Reading a nanobody interface, swap by swap

A phenylalanine ends the target's chain, placing a large, oily ring at the site where a nanobody is modelled to dock. The target is a DUF1904 domain-containing protein from Pseudobdellovibrionaceae.

Target sequence: MPHIRIRSLSDSAVQDLSASLPTELAKILNTPEDNFTIEKIATTFYRHGKSLPDGEGDPMIEFLWFDRGSEIRDAAAKKVTDLVRQHTTSEYIAVVFANLPPDHYYENGVKF

Starting nanobody: EVQLVESGGGLVQAGGSLRLSCVASGIKLSRFMIAWYRQPPGNERDWVATIYRKKIYYADSVKGRFTVSRDNAKNTLYLQMNSLEPEDTATYYCWDFVYNIWGQGTLVTVSS

Predicted structure:
């Protein structure tokens, strides 16, 4: 944990980020590299009545994680933005953090 | 009142051994995501070892010398430290990643 969901980047961009994000974030998050799960979510965004097919909207990177406080969150958001900038010409990159309550996560039916 | 309390630190000669304990109260220790860190005098905290999904990960500097174990009935995490070197001198902390809670630390001093 974290689980990182990536929208509006190409398959190849997400593949590259799946190698760099764990390596670059491990020390920042106090988290071993193989604790990271990375997912591409194919997404069609809609803006002012028009569709933006998958890969054509502004990139959105969502963390599903256990909260580590604002200092770590700010550092992670900056690092993610810097890495994603290498894979897009979009003016905007969104990084979003969704906190799990400590006792709301289960693996194989067991609280984590 | 959730607490992690480390104990077992002290003065030891180079080549010696110590076993540290981390006892949790007010919560059960995370089954799958808990760690040992250390802070050498005048330096930042360094990662030592992590339990994640029943795997145990070690920093290269301690691999083969340190062993993590735990006793769920006692709600306790252990760090067995063998072949201690002066560079292992530090305050040792346990950290429950799910609750983002640190212990107060226990000092280990390794003399040559």

All structures and changes in binding here come from computation, not measurement. Numbering runs sequentially along each chain, without an antibody scheme. Every swap is in the binder, whose recognition loops are CDR1, CDR2 and CDR3. Each candidate is built from and compared with the best design so far, initially the starting nanobody.

Q: In CDR3, the binder's Val98 rests against target Phe66, Pro102 and Phe112. Does swapping valine 98 to proline gain or lose affinity?

A: It is predicted to lose affinity, and no reliable docked structure emerges. Proline restricts the backbone, which may not suit the loop with its present neighbors.

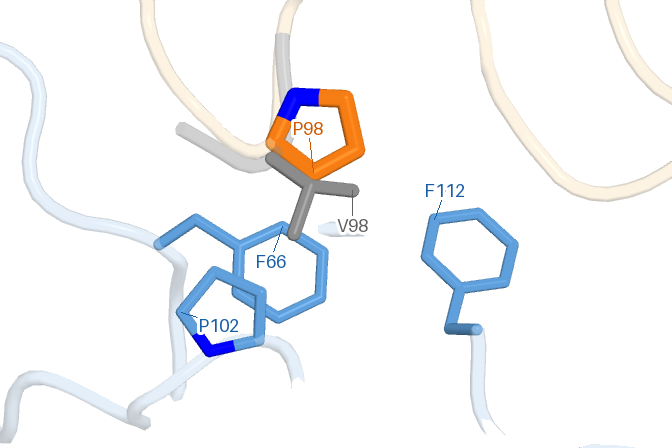
Valine 98 to proline near target Phe66, Pro102 and Phe112, with the old side chain gray, the new one orange and target residues blue. In every panel, a dashed line is a polar contact in that particular model; the text counts only contacts that most of the models share.

Q: Binder Ser30 has no steady contact, Phe32 packs and pairs backbones with target Phe112, Arg53 forms a salt bridge with target Glu107, and Phe97 touches target Arg68. How is binding affected by serine 30 to threonine, phenylalanine 32 to tyrosine, arginine 53 to isoleucine and phenylalanine 97 to tyrosine?

A: Negatively, the prediction says, with placement uncertain. Isoleucine cannot form the salt bridge, a plausible cost, though the swaps cannot be judged separately.

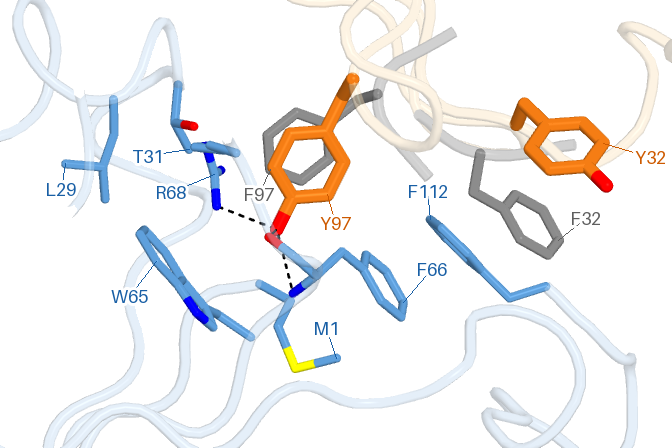
The tyrosine swaps at 32 and 97, with target Met1, Phe66, Arg68 and Phe112.

Q: The binder's Tyr99, in CDR3, lies against target Pro102. Say we engineer tyrosine 99 to threonine: gain, loss or no real change?

A: A predicted loss, without a dependable model of the complex. Short, branched threonine may be unable to reach the proline.

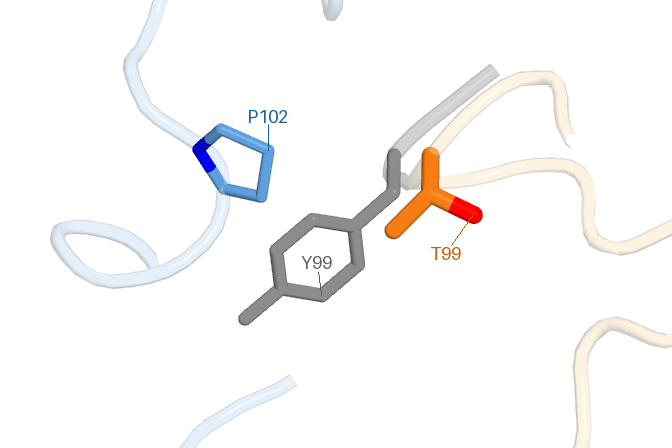
Tyrosine 99 to threonine beside target Pro102.

Q: In CDR2, Tyr52 hydrogen-bonds to the target's Met1 backbone and touches its Asn35 and Phe112, while Tyr57 hydrogen-bonds to target Asp34. Which way does affinity shift with tyrosine 52 to tryptophan, arginine 53 to tyrosine, tyrosine 57 to glutamate and phenylalanine 97 to tryptophan?

A: Sharply downward in the prediction, and the docking is unresolved. Removing a positive charge and adding a negative one near the target's acids could hurt, as could the bulkier rings.

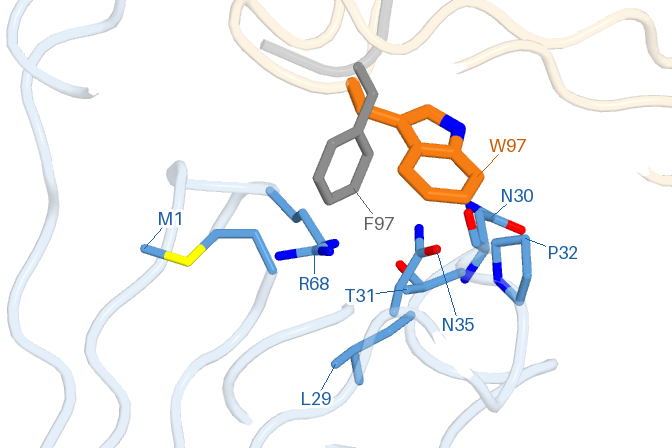
Phenylalanine 97 to tryptophan, overlaid on the earlier pose, near target Met1, Thr31 and Arg68.

Q: Binder Met33, in CDR1, touches target Asn35 and Phe112, while Lys54 and Ile56 have no steady partners. Do methionine 33 to phenylalanine, lysine 54 to arginine, isoleucine 56 to proline and valine 98 to proline together gain or lose affinity?

A: They are expected to lose it, and no trustworthy arrangement appears. The prolines might distort their loops, but no single swap can be blamed.

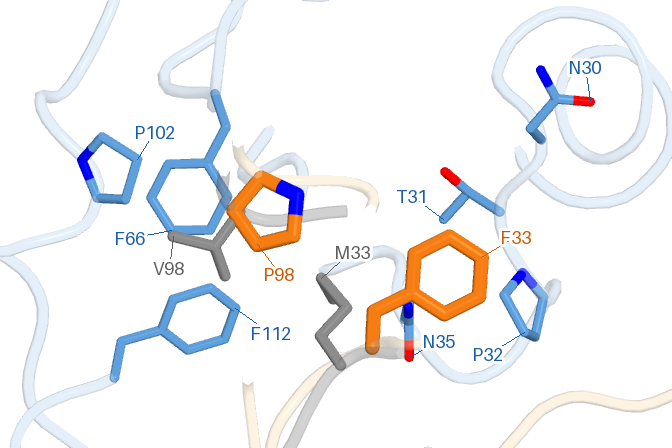
Phenylalanine at 33 and proline at 98, with target Asn35, Phe66, Pro102 and Phe112.

Q: Binder Phe32, Tyr52 and Val98 all touch target Phe112, and Phe97 touches target Arg68. Does combining phenylalanine 32 to tyrosine, tyrosine 52 to leucine, phenylalanine 97 to tyrosine and valine 98 to proline gain or lose affinity?

A: It gains predicted affinity, and all four swaps carry forward. Both new tyrosines hydrogen-bond to the target's Met1 backbone and pack against its Phe66, and Tyr32 also bonds to target Asn35. The backbones of Tyr97 and Pro98 bond to target Arg68, while Leu52 settles against target Pro32, Asp34 and Asn35.

The smaller leucine may make room for Tyr32 to take over the Met1 bond. That is only an inference, but three of these swaps appear in earlier losing candidates, so context evidently matters.

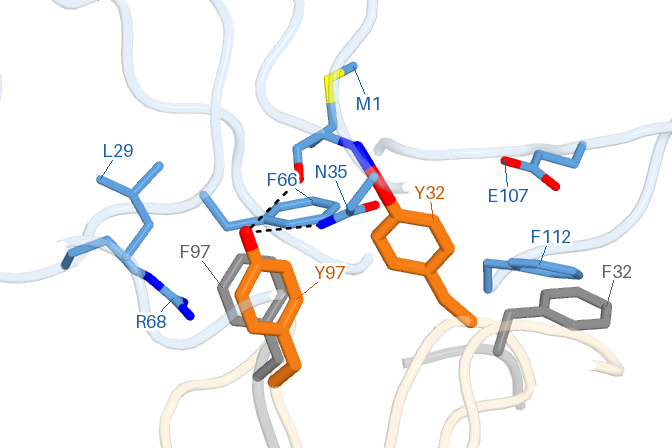
The tyrosine swaps at 32 and 97, with target Met1, Asn35, Phe66 and Arg68.

Q: Binder Tyr32 and Tyr97 now bond to target Met1, Arg53 pairs with target Glu107, and Tyr99 touches target Pro102. What do tyrosine 32 to lysine, arginine 53 to phenylalanine, tyrosine 97 to tryptophan and tyrosine 99 to asparagine do to binding?

A: They weaken predicted binding greatly, leaving no credible docking. Ring packing, hydroxyl groups and a salt bridge are altered at once, so the cause stays open.

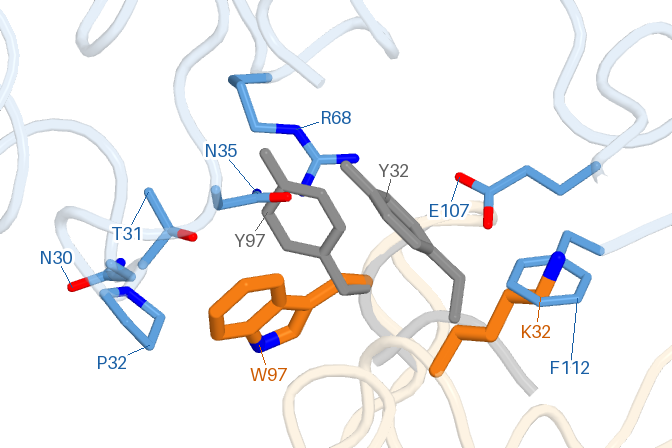
Lysine at 32 and tryptophan at 97, overlaid on the earlier pose, near target Asn35, Arg68 and Phe112.

Q: Binder Pro98 sits against target Phe66 and Pro102. Say we engineer proline 98 to arginine along with tyrosine 32 to glutamate, arginine 53 to tryptophan and tyrosine 99 to aspartate. Gain, loss or no real change?

A: A large computed loss, with no settled pose. The group puts charges against oily surfaces and removes the partner of target Glu107, either of which could be costly.

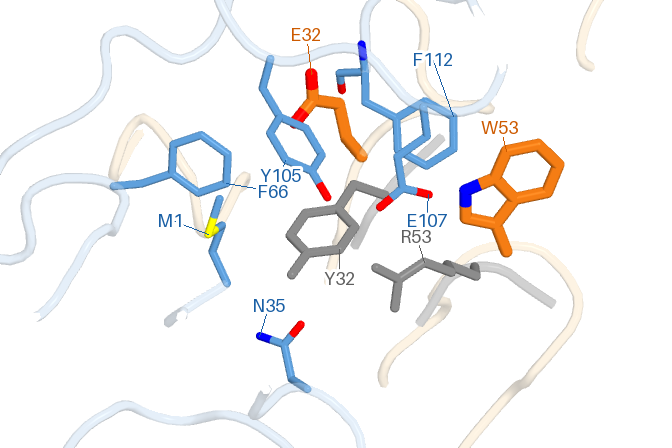
Glutamate at 32 and tryptophan at 53, overlaid on the earlier pose, near target Phe66, Glu107 and Phe112.

Q: The binder's Tyr97 packs against target Thr31, Phe66 and Arg68, and bonds to Met1 and Arg68 there. In which direction does tyrosine 97 to serine move affinity?

A: Neither; predicted affinity is about the same, and tyrosine stays. Serine keeps the backbone bond to target Arg68 and adds a side-chain bond to it. Binder Trp95 gains contact with that arginine, and binder Tyr37 and Arg53 gain hydrogen bonds, perhaps offsetting the missing ring.

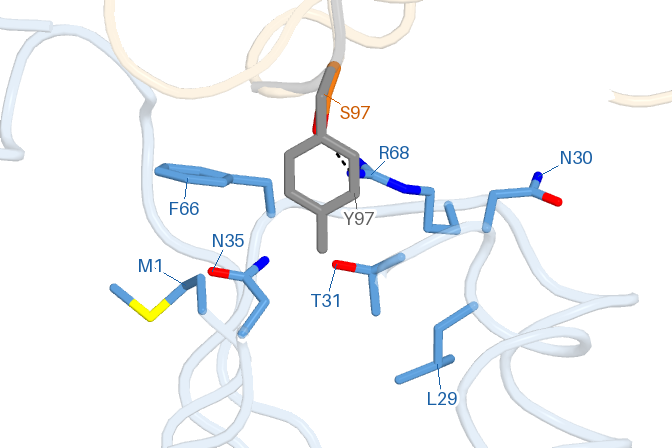
Tyrosine 97 to serine among target Met1, Thr31, Phe66 and Arg68.

Q: The binder's Arg53 forms its salt bridge with target Glu107. Does arginine 53 to leucine gain or lose affinity against the best design so far?

A: It loses a great deal of predicted affinity, and the binder cannot be placed with confidence. This lone swap suggests that the charge pairing matters, since leucine offers glutamate nothing polar.

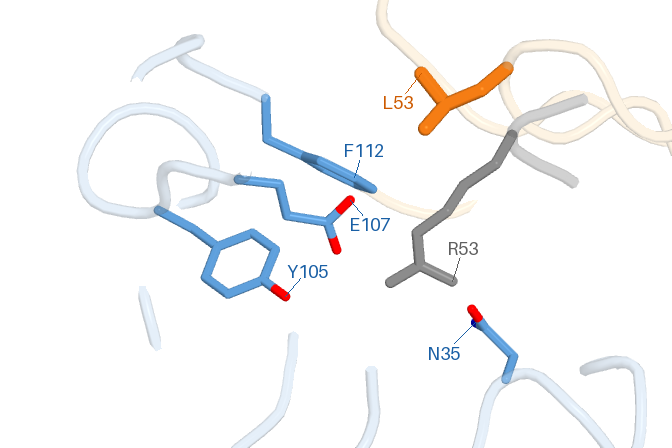
Arginine 53 to leucine near target Asn35, Glu107 and Phe112.

Q: Binder Arg31 touches target Phe112, while positions 97 to 99 cover target Phe66, Arg68 and Pro102. Is affinity gained or lost with arginine 31 to lysine, tyrosine 97 to phenylalanine, proline 98 to serine and tyrosine 99 to histidine?

A: Much is lost in the prediction, and no convincing complex forms. Serine may loosen CDR3, but without contacts to inspect, the cause is unclear.

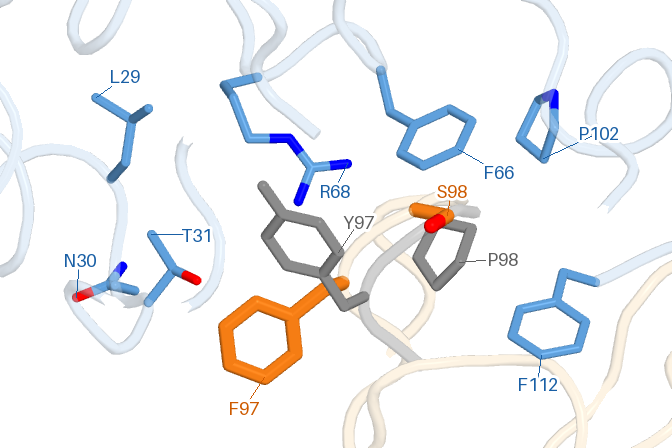
Phenylalanine at 97 and serine at 98, overlaid on the earlier pose, near target Phe66, Arg68 and Pro102.

Q: The binder's Asn100, in CDR3, lies against target Arg68. How is binding affected by asparagine 100 to tryptophan?

A: Very negatively, as modelled, and the pose is uncertain. Tryptophan can stack on arginine, but here its bulk may crowd the interface or reshape the loop.

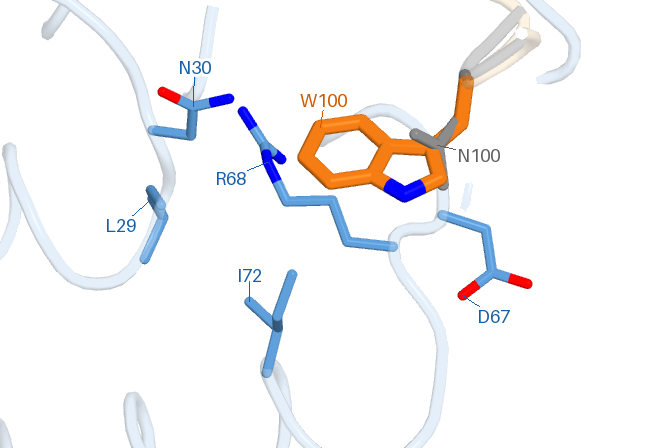
Asparagine 100 to tryptophan near target Asp67, Arg68 and Ile72.

Q: Binder Tyr99 still rests on target Pro102. Say we engineer tyrosine 99 to arginine: gain, loss or no real change?

A: A predicted gain, so Arg99 is kept. It preserves the proline contact, as threonine perhaps cannot, and brings positive charge toward target Asp103, which may help. Binder Tyr32 also shifts, exchanging its bonds to target Met1 and Asn35 for one to the target's Glu107 backbone and packing against its Val110.

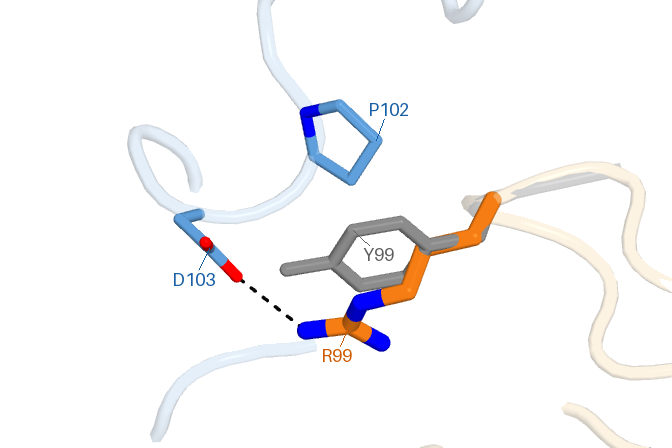
Tyrosine 99 to arginine beside target Pro102 and Asp103.

Q: The binder's Tyr57 packs against target Pro32 and hydrogen-bonds to target Asp34. Which way does tyrosine 57 to isoleucine shift affinity?

A: Downward; affinity likely drops. Isoleucine touches target Thr31 and Pro32 but has no hydroxyl for the aspartate. Binder Tyr32 also loses its hold on target Glu107 and Val110, so the cost may extend beyond the missing bond.

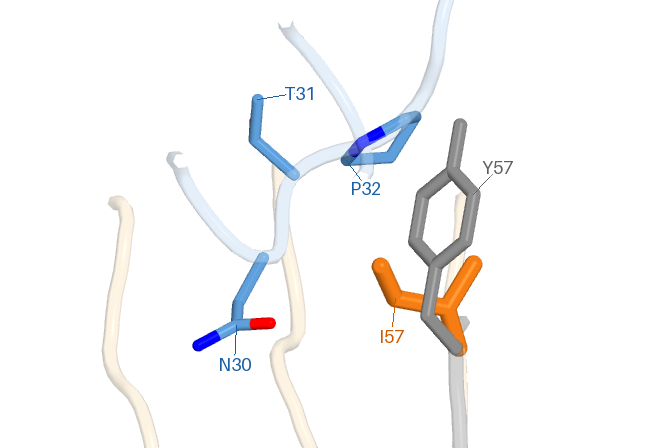
Tyrosine 57 to isoleucine, the old binder overlaid on the new pose, near target Asn30, Thr31 and Pro32.

Q: Binder Arg53 now bonds to target Asn35 as well as pairing with target Glu107. Does arginine 53 to tyrosine gain or lose affinity?

A: It is predicted to lose heavily, with no reliable placement. Tyrosine can donate a hydrogen bond but has no positive charge. Every replacement tried here is uncharged and appears in a losing candidate, which points to the salt bridge.

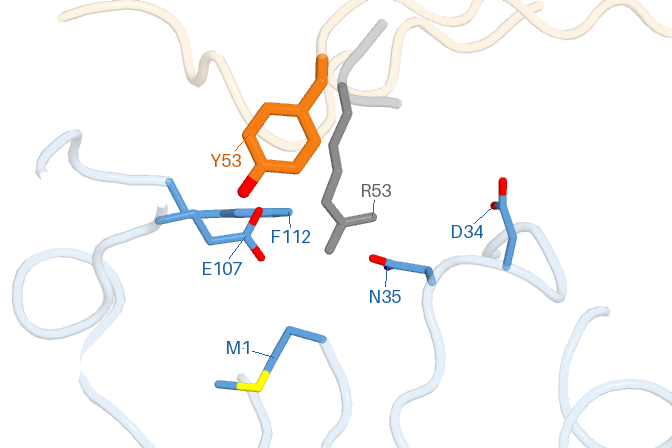
Arginine 53 to tyrosine, overlaid on the earlier pose, near target Asn35 and Glu107.

Q: The binder's Met33 currently touches target Thr31 and Phe112. Compared with the best design so far, does methionine 33 to phenylalanine gain or lose affinity?

A: It gains computed affinity and is carried forward. The ring keeps both contacts and adds target Pro32 and Asn35, probably filling the space more fully. Its earlier loss comes with other swaps and a different parent design.

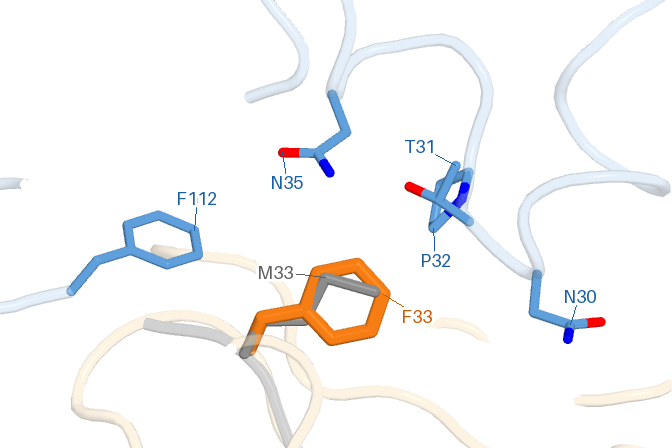
Methionine 33 to phenylalanine among target Thr31, Pro32, Asn35 and Phe112.

Q: Binder Phe33 spans target Thr31, Pro32, Asn35 and Phe112. Does phenylalanine 33 to leucine gain or lose affinity?

A: It is expected to lose affinity. Leucine keeps target Asn35 and Phe112 but no longer reaches Thr31 or Pro32, and binder Arg53 drops its bond to Asn35. Alongside methionine, this suggests that oiliness alone does less than a broad ring.

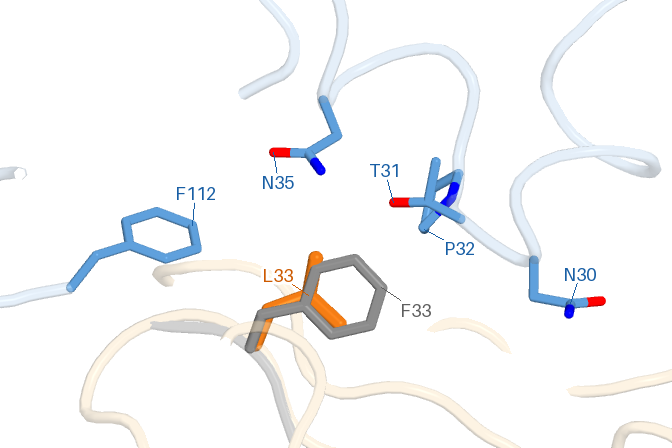
Phenylalanine 33 to leucine near target Thr31, Pro32, Asn35 and Phe112.

The best design overall carries Tyr32, Phe33, Leu52, Tyr97, Pro98 and Arg99. It is predicted to bind far better than the start, with moderate confidence in its interface.

Final nanobody: EVQLVESGGGLVQAGGSLRLSCVASGIKLSRYFIAWYRQPPGNERDWVATILRKKIYYADSVKGRFTVSRDNAKNTLYLQMNSLEPEDTATYYCWDYPRNIWGQGTLVTVSS

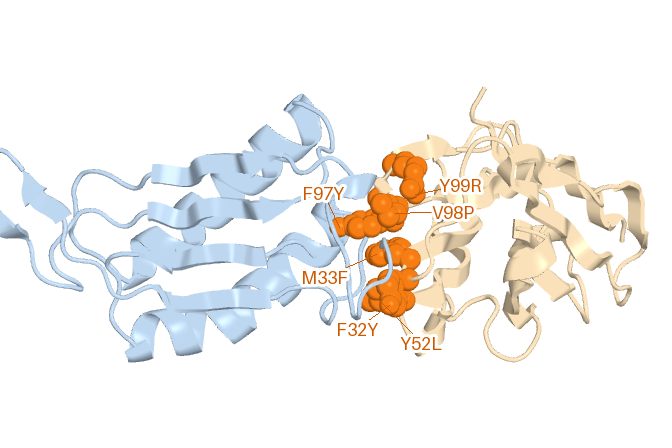
The final complex, target pale blue and binder pale orange, with side chains changed from the start as orange spheres.

The predictions favor surrounding target Phe112 with rings, here binder Tyr32, Phe33, Tyr97 and Pro98, with Leu52 against the target's Pro32, Asp34 and Asn35. Phenylalanine at 33 has direct support. Tyr32, Leu52 and Pro98 are supported only as part of a group, and position 97 tolerates serine.

They also favor polar partners for the target's acids: binder Arg53 for Glu107, the hydroxyl of binder Tyr57 for Asp34, and binder Arg99, which in the final model lies on Pro102 and forms a salt bridge with Asp103. They argue against uncharged residues at 53, isoleucine at 57, leucine at 33, threonine at 99, tryptophan at 100, and proline at 98 without its accompanying swaps.